# Designing a minibinder against a glycine cleavage system H protein

How does a small helical protein cover a surface where greasy side chains sit among charged ones? Burying hydrocarbon is favorable, but a charge stripped of its water needs a new partner. Our target, a probable glycine cleavage system H protein, poses this problem on a face made largely of strands and loops.

Target sequence: MRPVDKGYKGCKIPEELYYDLEYHVWARIDGSIVTIGATDPAQAYAGEIIYIKIKDKGTKIERGGILATVESAKYMGPMRSPVSGTVVEVNQEVASNPALINQDAYGNWVVQLEAEKIEEELKLLTPGNEALEKYRSIIDEWGIECREE

Starting binder, 73 residues: GKPFSPEEVREVTERLRPRFLDILRELFEDDDSEEARRAIERRVDEIVARVLNYYERHYGVAEPREFYRNFPR

Folding the sequences together gives this model.
């Protein structure tokens, strides 16, 4: 049994995921398949997402390359890949209804990649048991909370 | 909040527009057509206006150039 997800100011940071703290995305790694979405603090920072444009299945992307753009009433920014790979799946539910990310950032992934350099690039990511502490200061600096308590 | 002055609008636009252009050009890098280029520019102008309108209505800004610090890296 894994512990319940830990959080801060209503923002969840699941311990079983990896995080890129520069791009504010999470990664779930299943062999060579990497599932990627926005972190809970990132969705709170962006506000209600009204538009997302995601790279097509088959696109080859380097770490730091753009996976998608996300728009709200107050924001526009890129979602950048934490790893190099090729897009093998796009979440069509999110593509057509991006506000799902605001409702559940970790259930509503954006893309899956077939990773190319996972062994070396995983070392650049922050494991979940370390990510929460780092996100507490980010959350405070951004002046956000994910959910009213 | 207060309405942005015309100078504040110009200053914010000058800071946001190039950033949003770079992002959308990267997203659509596989389409070199003139039509795509113009569509990107129109889209960026729409986004900048939407963002300015949001902050004008919902949040006061002490200096226009600081609100864009709220955008993630």
């Amino acid at each position: 049994m894994r512990p319940v997800d830990k959080g801060y100011k209503g923002c969840k940071i699941p311990e079983e995921l990896y995080y890129d703290l520069e791009y504010h995305v999470w990664a779930r790694i299943d062999g060579s398949i990497v599932t990627i979405g926005a972190t809970d603090p990132a969705q709170a920072y962006a506000g209600e997402i009204i538009y997302i444009k995601i790279k097509d299945k088959g696109t080859k992307i380097e770490r730091g390359g753009i996976l998608a753009t996300v728009e709200s009433a107050k924001y526009m920014g890129p979602m950048r890949s934490p790893v190099s790979g090729t897009v093998v799946e796009v979440n069509q539910e999110v593509a057509s209804n991006p506000a799902l990310i605001n409702q559940d950032a970790y259930g509503n992934w954006v893309v899956q990649l077939e990773a190319e350099k996972i062994e070396e690039e995983l070392k650049l990511l922050t494991p979940g048991n370390e990510a929460l502490e780092k996100y507490r200061s980010i959350i405070d600096e951004w002046g956000i909370e994910c959910r009213e308590e | 909040g207060k309405p942005f002055s015309p100078e504040e609008v110009r200053e914010v636009t000058e800071r946001l527009r190039p950033r949003f252009l770079d992002i959308l050009r990267e997203l659509f890098e596989d389409d070199d057509s003139e039509e795509a280029r113009r569509a990107i520019e129109r889209r960026v102008d729409e986004i900048v206006a939407r963002v300015l309108n949001y902050y004008e209505r919902h949040y006061g800004v002490a200096e226009p150039r600081e609100f864009y610090r709220n955008f993630p890296r």

The structures and binding effects discussed here come from computer prediction, and none has been measured.

At the start, F20, I23 and L24 of binder helix 1 gather around target M76, while binder L27 lies against target K53, I66, A68 and T69. Helix 2 runs past target E71, A73 and K74. Helix 3 and the tail after it reach target Y45 and Y75. Each mutant is built on the best design so far, the current lead, and compared with it. Mutations always refer to the binder.

## Helix 1 and the target strands

What L27I/R50I/N70V/F71Y does to predicted binding, relative to the starting design, is reduce it sharply. No reliable bound arrangement emerges. Binder R50 had formed a salt bridge with target E71 and a hydrogen bond to the backbone of target S72, and isoleucine can do neither. That is a plausible cause, though the mutations also alter the residue on the strands and those touching target Y45 and Y75.

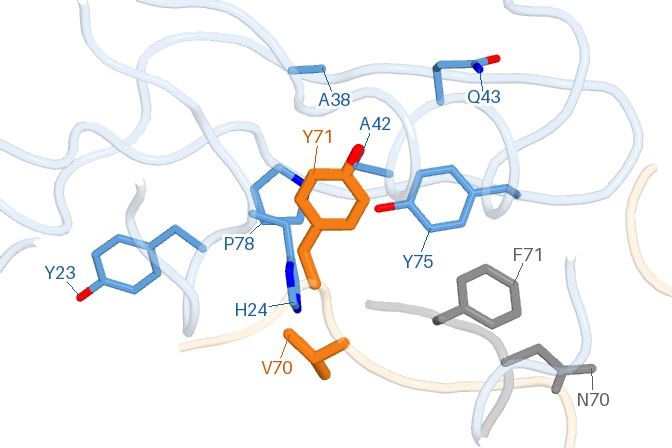
F71Y and N70V laid onto the earlier pose near target H24 and Y75, with old side chains gray, new ones orange and target residues blue. Only one of the repeated predictions is pictured each time, with dashes for its possible hydrogen bonds; the text goes by what most predictions agree on, which may be fewer bonds.

For L27F/R43K/I47L/N70R, the interface is predicted to bind better, and this mutant becomes the current lead. Binder F27 keeps the leucine's contacts, including a backbone hydrogen bond to target K55, and now also packs against target I54 and K55. A broad ring suits a patch of small residues and lysine stems. Binder K43 and L47 retain their predecessors' partners. Binder R70 lies along target Y45, K74 and Y75 and hydrogen bonds to the Y45 backbone, despite the like charge of K74. The salt bridge from binder E29 to target K55 disappears. The added packing may explain the gain, but no mutation is isolated.

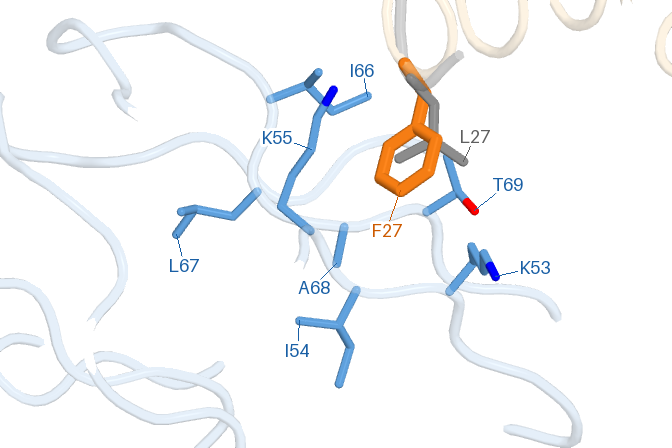
L27F beside target K53, I54, K55, I66, A68 and T69.

With F27Q/R50V/Y54F/R70M on the binder, predicted binding is far down against the current lead, and the model cannot settle on a placement. Glutamine puts a polar amide where the ring covered the strands, while valine and methionine lack the hydrogen-bonding groups of the arginines. Any of these could matter.

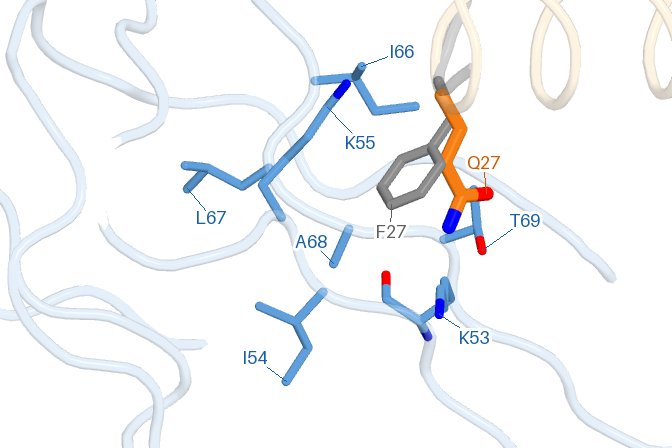
F27Q laid onto the earlier pose, near target K53, K55, I66 and T69.

Swap in V12L/I23V/E29S/K43R and the binder is expected to bind much like the current lead, which stays. Binder positions 12 and 29 have no lasting contact before or after. Binder V23 gives up target G77 but still touches M76 and P78, and binder R43 pairs with target E71 as lysine did. Binder F28 loses target K53. We can infer some tolerance here, provided 23 stays hydrophobic and 43 stays positive.

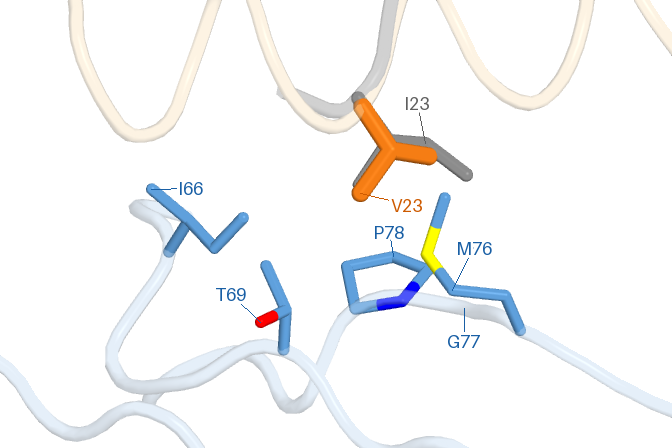
I23V next to target M76, G77 and P78.

## Helix 2 and the region around target E71

The computed effect of K43L/Y55F/R70P/F71L is to weaken binding greatly. Binder L43 cannot form the salt bridge with target E71 and rests on target K53 instead, while binder F55 trades target K74 for A73. Binder P70 and L71 disengage from the area of target Y45 and Y75. The whole binder shifts, with helix 2 meeting target Y51 and binder L24 leaving target M76. These new contacts apparently do not repay the losses.

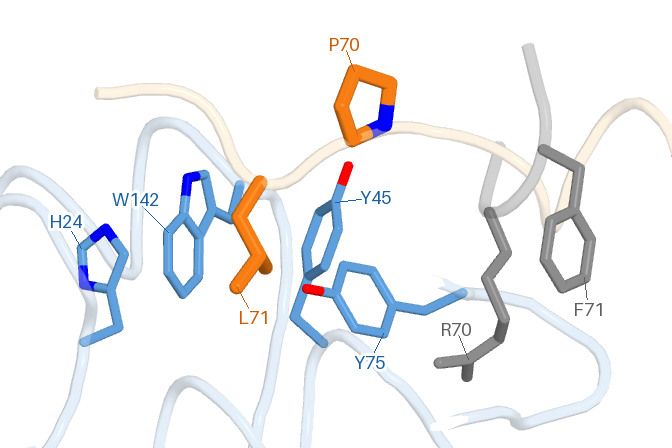
R70P and F71L near target Y45, Y75 and W142, with the old binder laid onto the new pose.

The F20L/L24Q/K43Q/R50M interface is modelled as binding far worse, with no dependable docking. Binder F20 and L24 had covered target M76, and the replacements are smaller or more polar. Both positive partners of target E71 also become neutral. Methionine has much of arginine's reach, but it cannot compensate a carboxylate.

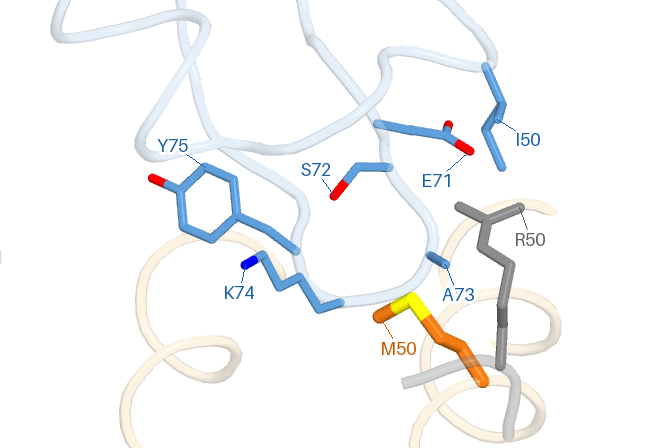
R50M laid onto the earlier pose, beside target I50, E71, S72 and A73.

L47A/V51I/Y54H/R69P sends predicted binding well below that of the current lead. Binder L47 had packed on target E71 and M76, whereas alanine only grazes E71. Binder I51 and H54 leave target K74, and proline at 69 loses the arginine's already faint contacts. As the binder moves, its unmutated K43 loses the salt bridge to target E71. Nonpolar packing may therefore help hold the charges in register.

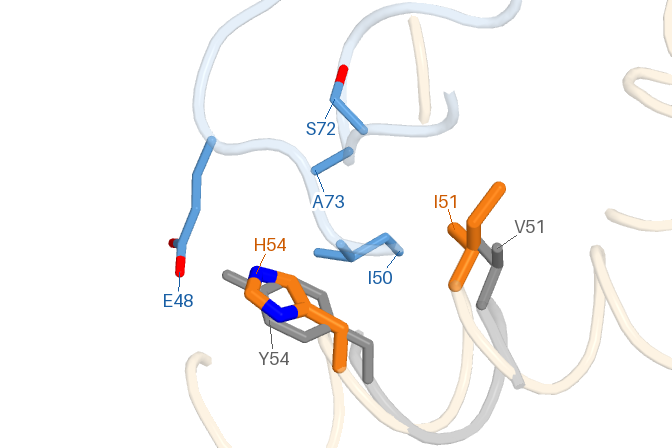
Y54H and V51I near target I50, S72 and A73, with the old binder laid onto the new pose.

## The patch around target M76 and its charged rim

Swap in L24S/E26W/K43W/V51Q and the predicted result is a much weaker binder, one with no convincing bound position. Serine offers target M76 little nonpolar surface, and glutamine replaces the valine against target K74. The tryptophans remove the salt bridges from binder 26 to target R80 and from binder 43 to target E71. Bulk is probably a poor substitute for a matching charge.

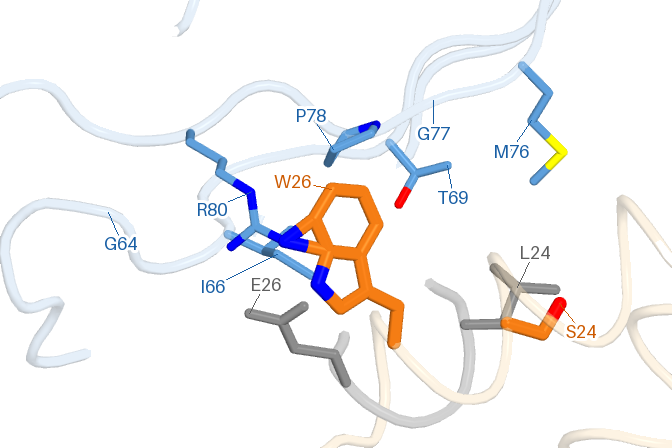
E26W and L24S near target I66, M76 and R80.

What F20L/F27I/R50K/Y54W does to binding in the model is cut it severely, leaving the placement uncertain. Every mutation looks conservative, but shape matters too. Isoleucine branches next to the backbone and cannot spread over the strands like phenylalanine. Lysine keeps arginine's charge but lacks its flat guanidinium group, which can serve target E71 and the S72 backbone together. The size changes against target M76, A73 and K74 may also contribute.

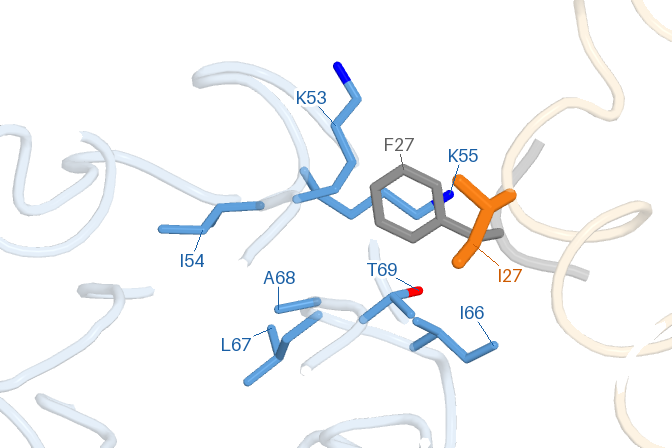
F27I among target K53, K55, I66, A68 and T69.

For E26Q/F27L/R50K/V51T, the interface is expected to bind far worse, and no trustworthy complex is found. Leucine at binder 27 docked in the starting design, so it seems unlikely to explain this alone. Suspicion falls on the lost charge opposite target R80, the polar threonine opposite target K74, and lysine at binder 50.

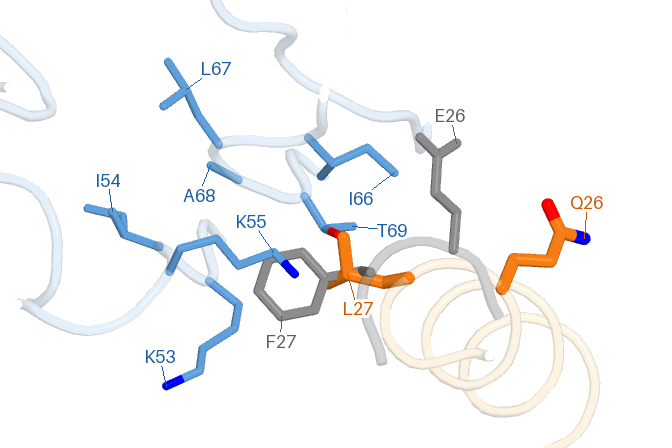
F27L and E26Q near target K53, K55, I66 and T69.

With I23K/F28Q/K43R/Y54V, computed binding drops steeply, and the binder has no clear resting place. Arginine at 43 was tolerated earlier, as was losing the contact between binder F28 and target K53. Likelier causes are the charge brought against target M76 and P78, and the removal of the ring covering target A73 and K74.

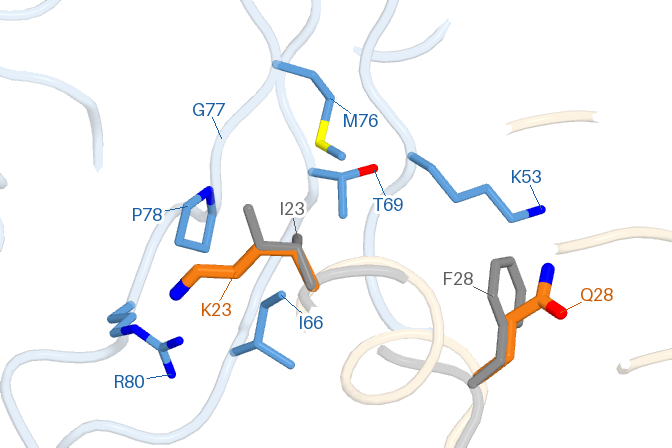
I23K and F28Q laid onto the earlier pose, near target K53, M76 and P78.

Introduce I23E/L24K/R50D/Y54K and we get a far weaker predicted binder, again without a credible bound arrangement. Charges replace hydrocarbon around target M76. Binder D50 would face target E71, and binder K54 would face target K74, so both invite repulsion. With either charge at binder 23 accompanying a large loss, that site appears to prefer a nonpolar side chain.

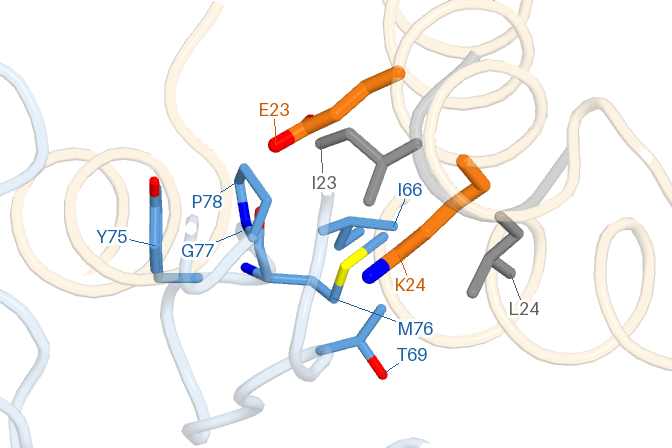
I23E and L24K laid onto the earlier pose, beside target M76, G77 and P78.

## Helix 3, the tail and the target's aromatic residues

The predicted effect of V12L/Y59M/Y68I/F71M is to improve binding, and this mutant becomes the current lead. Binder positions 12, 59 and 68 make no lasting target contact before or after, and M71 packs on target Y75 as phenylalanine did. The differences lie elsewhere. Binder V51 gains target Y75, binder Y55 hydrogen bonds to the backbone of target K74, and binder F67 makes a backbone hydrogen bond to target Y45.

Binder R70 leaves target Y75, the Y45 backbone and the like charge of K74. It now packs on target Y45, E141 and W142 and hydrogen bonds to the E141 backbone. In this lead, binder P72 nestles among target H24, Y45, Y75 and W142. The mutations may together let this end of the binder seat differently, but we cannot say which is responsible.

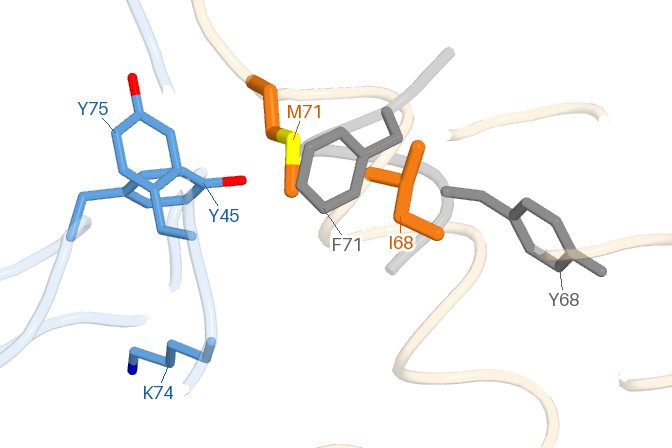
F71M and Y68I near target Y45, K74 and Y75, with the old binder laid onto the new pose.

For F28Y/M59L/R70N/M71F, the modelled interface binds worse. Binder N70 makes a backbone hydrogen bond to target Y45 but lacks the arginine's reach to E141 and W142. Binder F71 touches target K74 as well as Y75, while binder F67 loses Y75, hinting that the rings compete for space. Binder Y28 only brushes target K53, and position 59 stays out of contact.

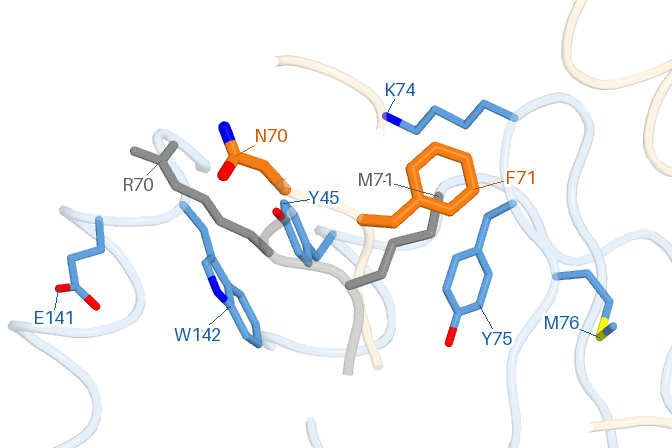
M71F and R70N near target Y45, Y75, E141 and W142.

E26A/Y54D/R70V/M71I takes predicted binding far below that of the current lead. Binder A26 cannot pair with target R80. Binder D54 keeps target A73 but loses K74, although opposite charges might seem a good match, which suggests that tyrosine's value lies in packing. Binder I71 still meets target Y75, but V70 makes no lasting contact, and the hydrogen bonds from binder Y55 and F67 vanish.

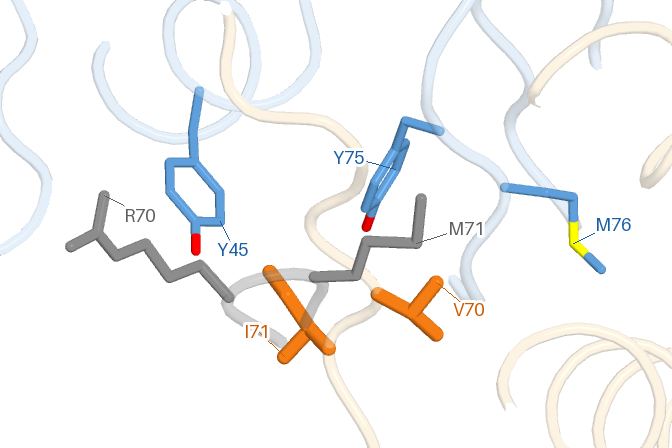
R70V and M71I near target Y45 and Y75, with the old binder laid onto the new pose.

## The two ends of the interface

Swap in I23V/K43R/E56D/P72M and the binder is predicted to end up much weaker. Binder V23 and R43 keep the same partners and were tolerated together before, while position 56 is off the interface. This points to P72M, without isolating it. Methionine loses proline's contacts with target H24, Y45, Y75 and W142, and binder F67 lets go of target Y45 and K74. Proline's rigid ring stacks well against aromatics and may also hold the tail in shape.

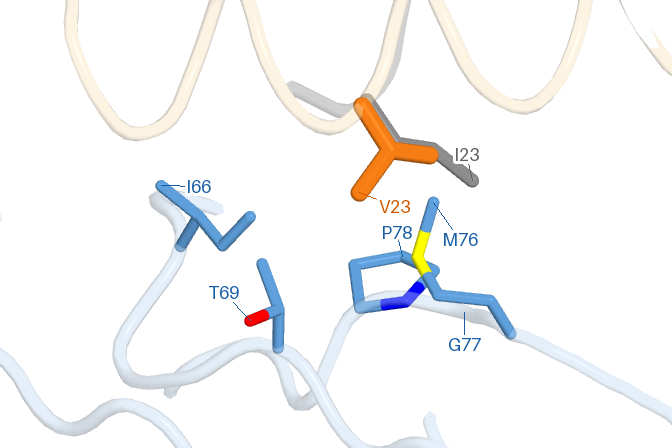
I23V beside target M76, G77 and P78.

What E26H/L47V/Y54L/Y55M does to expected binding is lower it greatly. Binder H26 loses the salt bridge to target R80 and only skims K55 and I66. Binder V47 keeps target M76 but no longer reaches E71. Binder L54 preserves the tyrosine's contacts, whereas M55 loses both packing and hydrogen bonding with target K74. Binder F67 also leaves target Y45, so the cost is probably spread across the interface.

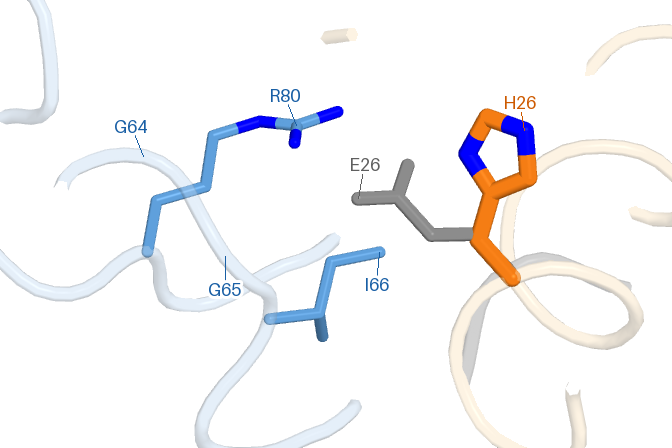
E26H near target G64, G65, I66 and R80.

The I23V/F28Y/N53R/P72V interface binds worse in the prediction. Binder V23 keeps its partners, Y28 loosens from target K53, and position 53 makes no lasting contact. Binder V72 fails to engage the target's aromatic cluster, and the hydrogen bonds from binder Y55 and F67 are lost. Neither valine nor methionine reproduces proline's contacts, which suggests that hydrophobicity alone is insufficient there.

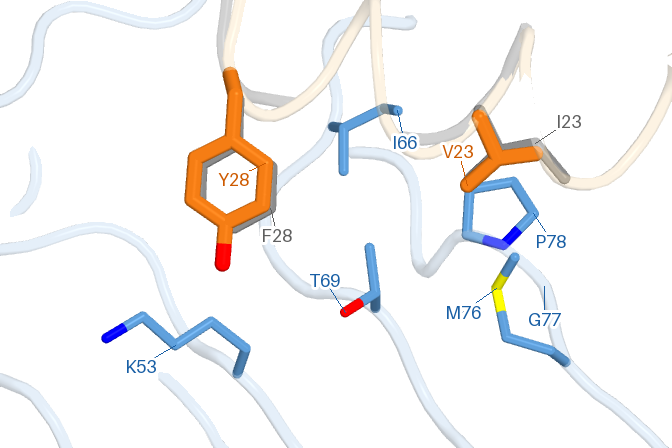
I23V and F28Y near target K53, M76 and P78.

With L24G/E26N/L47P/M71D, predicted binding falls far, and no reliable complex forms in the model. Glycine and proline remove leucines from target M76, and both tend to destabilize helices. Asparagine gives up the charge facing target R80, while aspartate puts one against the ring of target Y75. Folding and contact could both suffer.

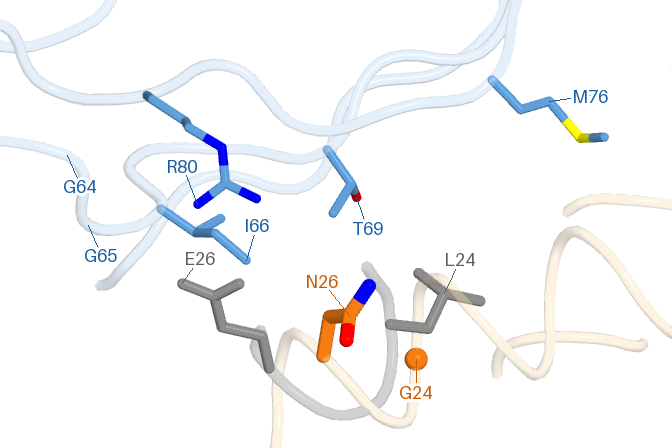
E26N and L24G near target I66, M76 and R80.

## The interface as a whole

The best design is the lead carrying L27F/R43K/I47L/N70R and then V12L/Y59M/Y68I/F71M. It is predicted to bind far better than the starting design, and its interface is modelled with confidence.

Final binder: GKPFSPEEVRELTERLRPRFLDILREFFEDDDSEEARRAIERKVDELVARVLNYYERHMGVAEPREFIRRMPR

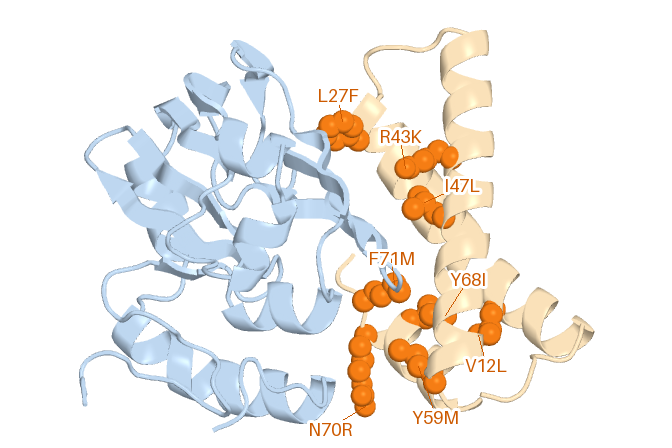
The final complex, with the target pale blue, the binder pale orange and side chains that differ from the start as orange spheres.

Because mutations came in groups, preferences at single positions remain inferences. The predictions favor a nonpolar cover for target M76, supplied by binder F20, I23, L24 and L47, with valine tolerable at 23. They favor phenylalanine at binder 27, spread over the target strands. Around this core they favor matched charges: glutamate at binder 26 for target R80, and lysine or arginine at 43 plus arginine at 50 for target E71. Every mutant replacing binder R50, even with lysine, lost its reliable placement.

Farther along, they favor binder V51, Y54 and Y55 against the target stretch from A73 to Y75. Around target Y45, Y75 and W142, they favor an aromatic F67, a long R70, a flexible M71 and a rigid P72 on the binder. They argue against polar or charged groups over target M76, neutral replacements in the salt bridges to target E71 and R80, glycine or proline in the contacting helices, and substitutions for the tail's proline.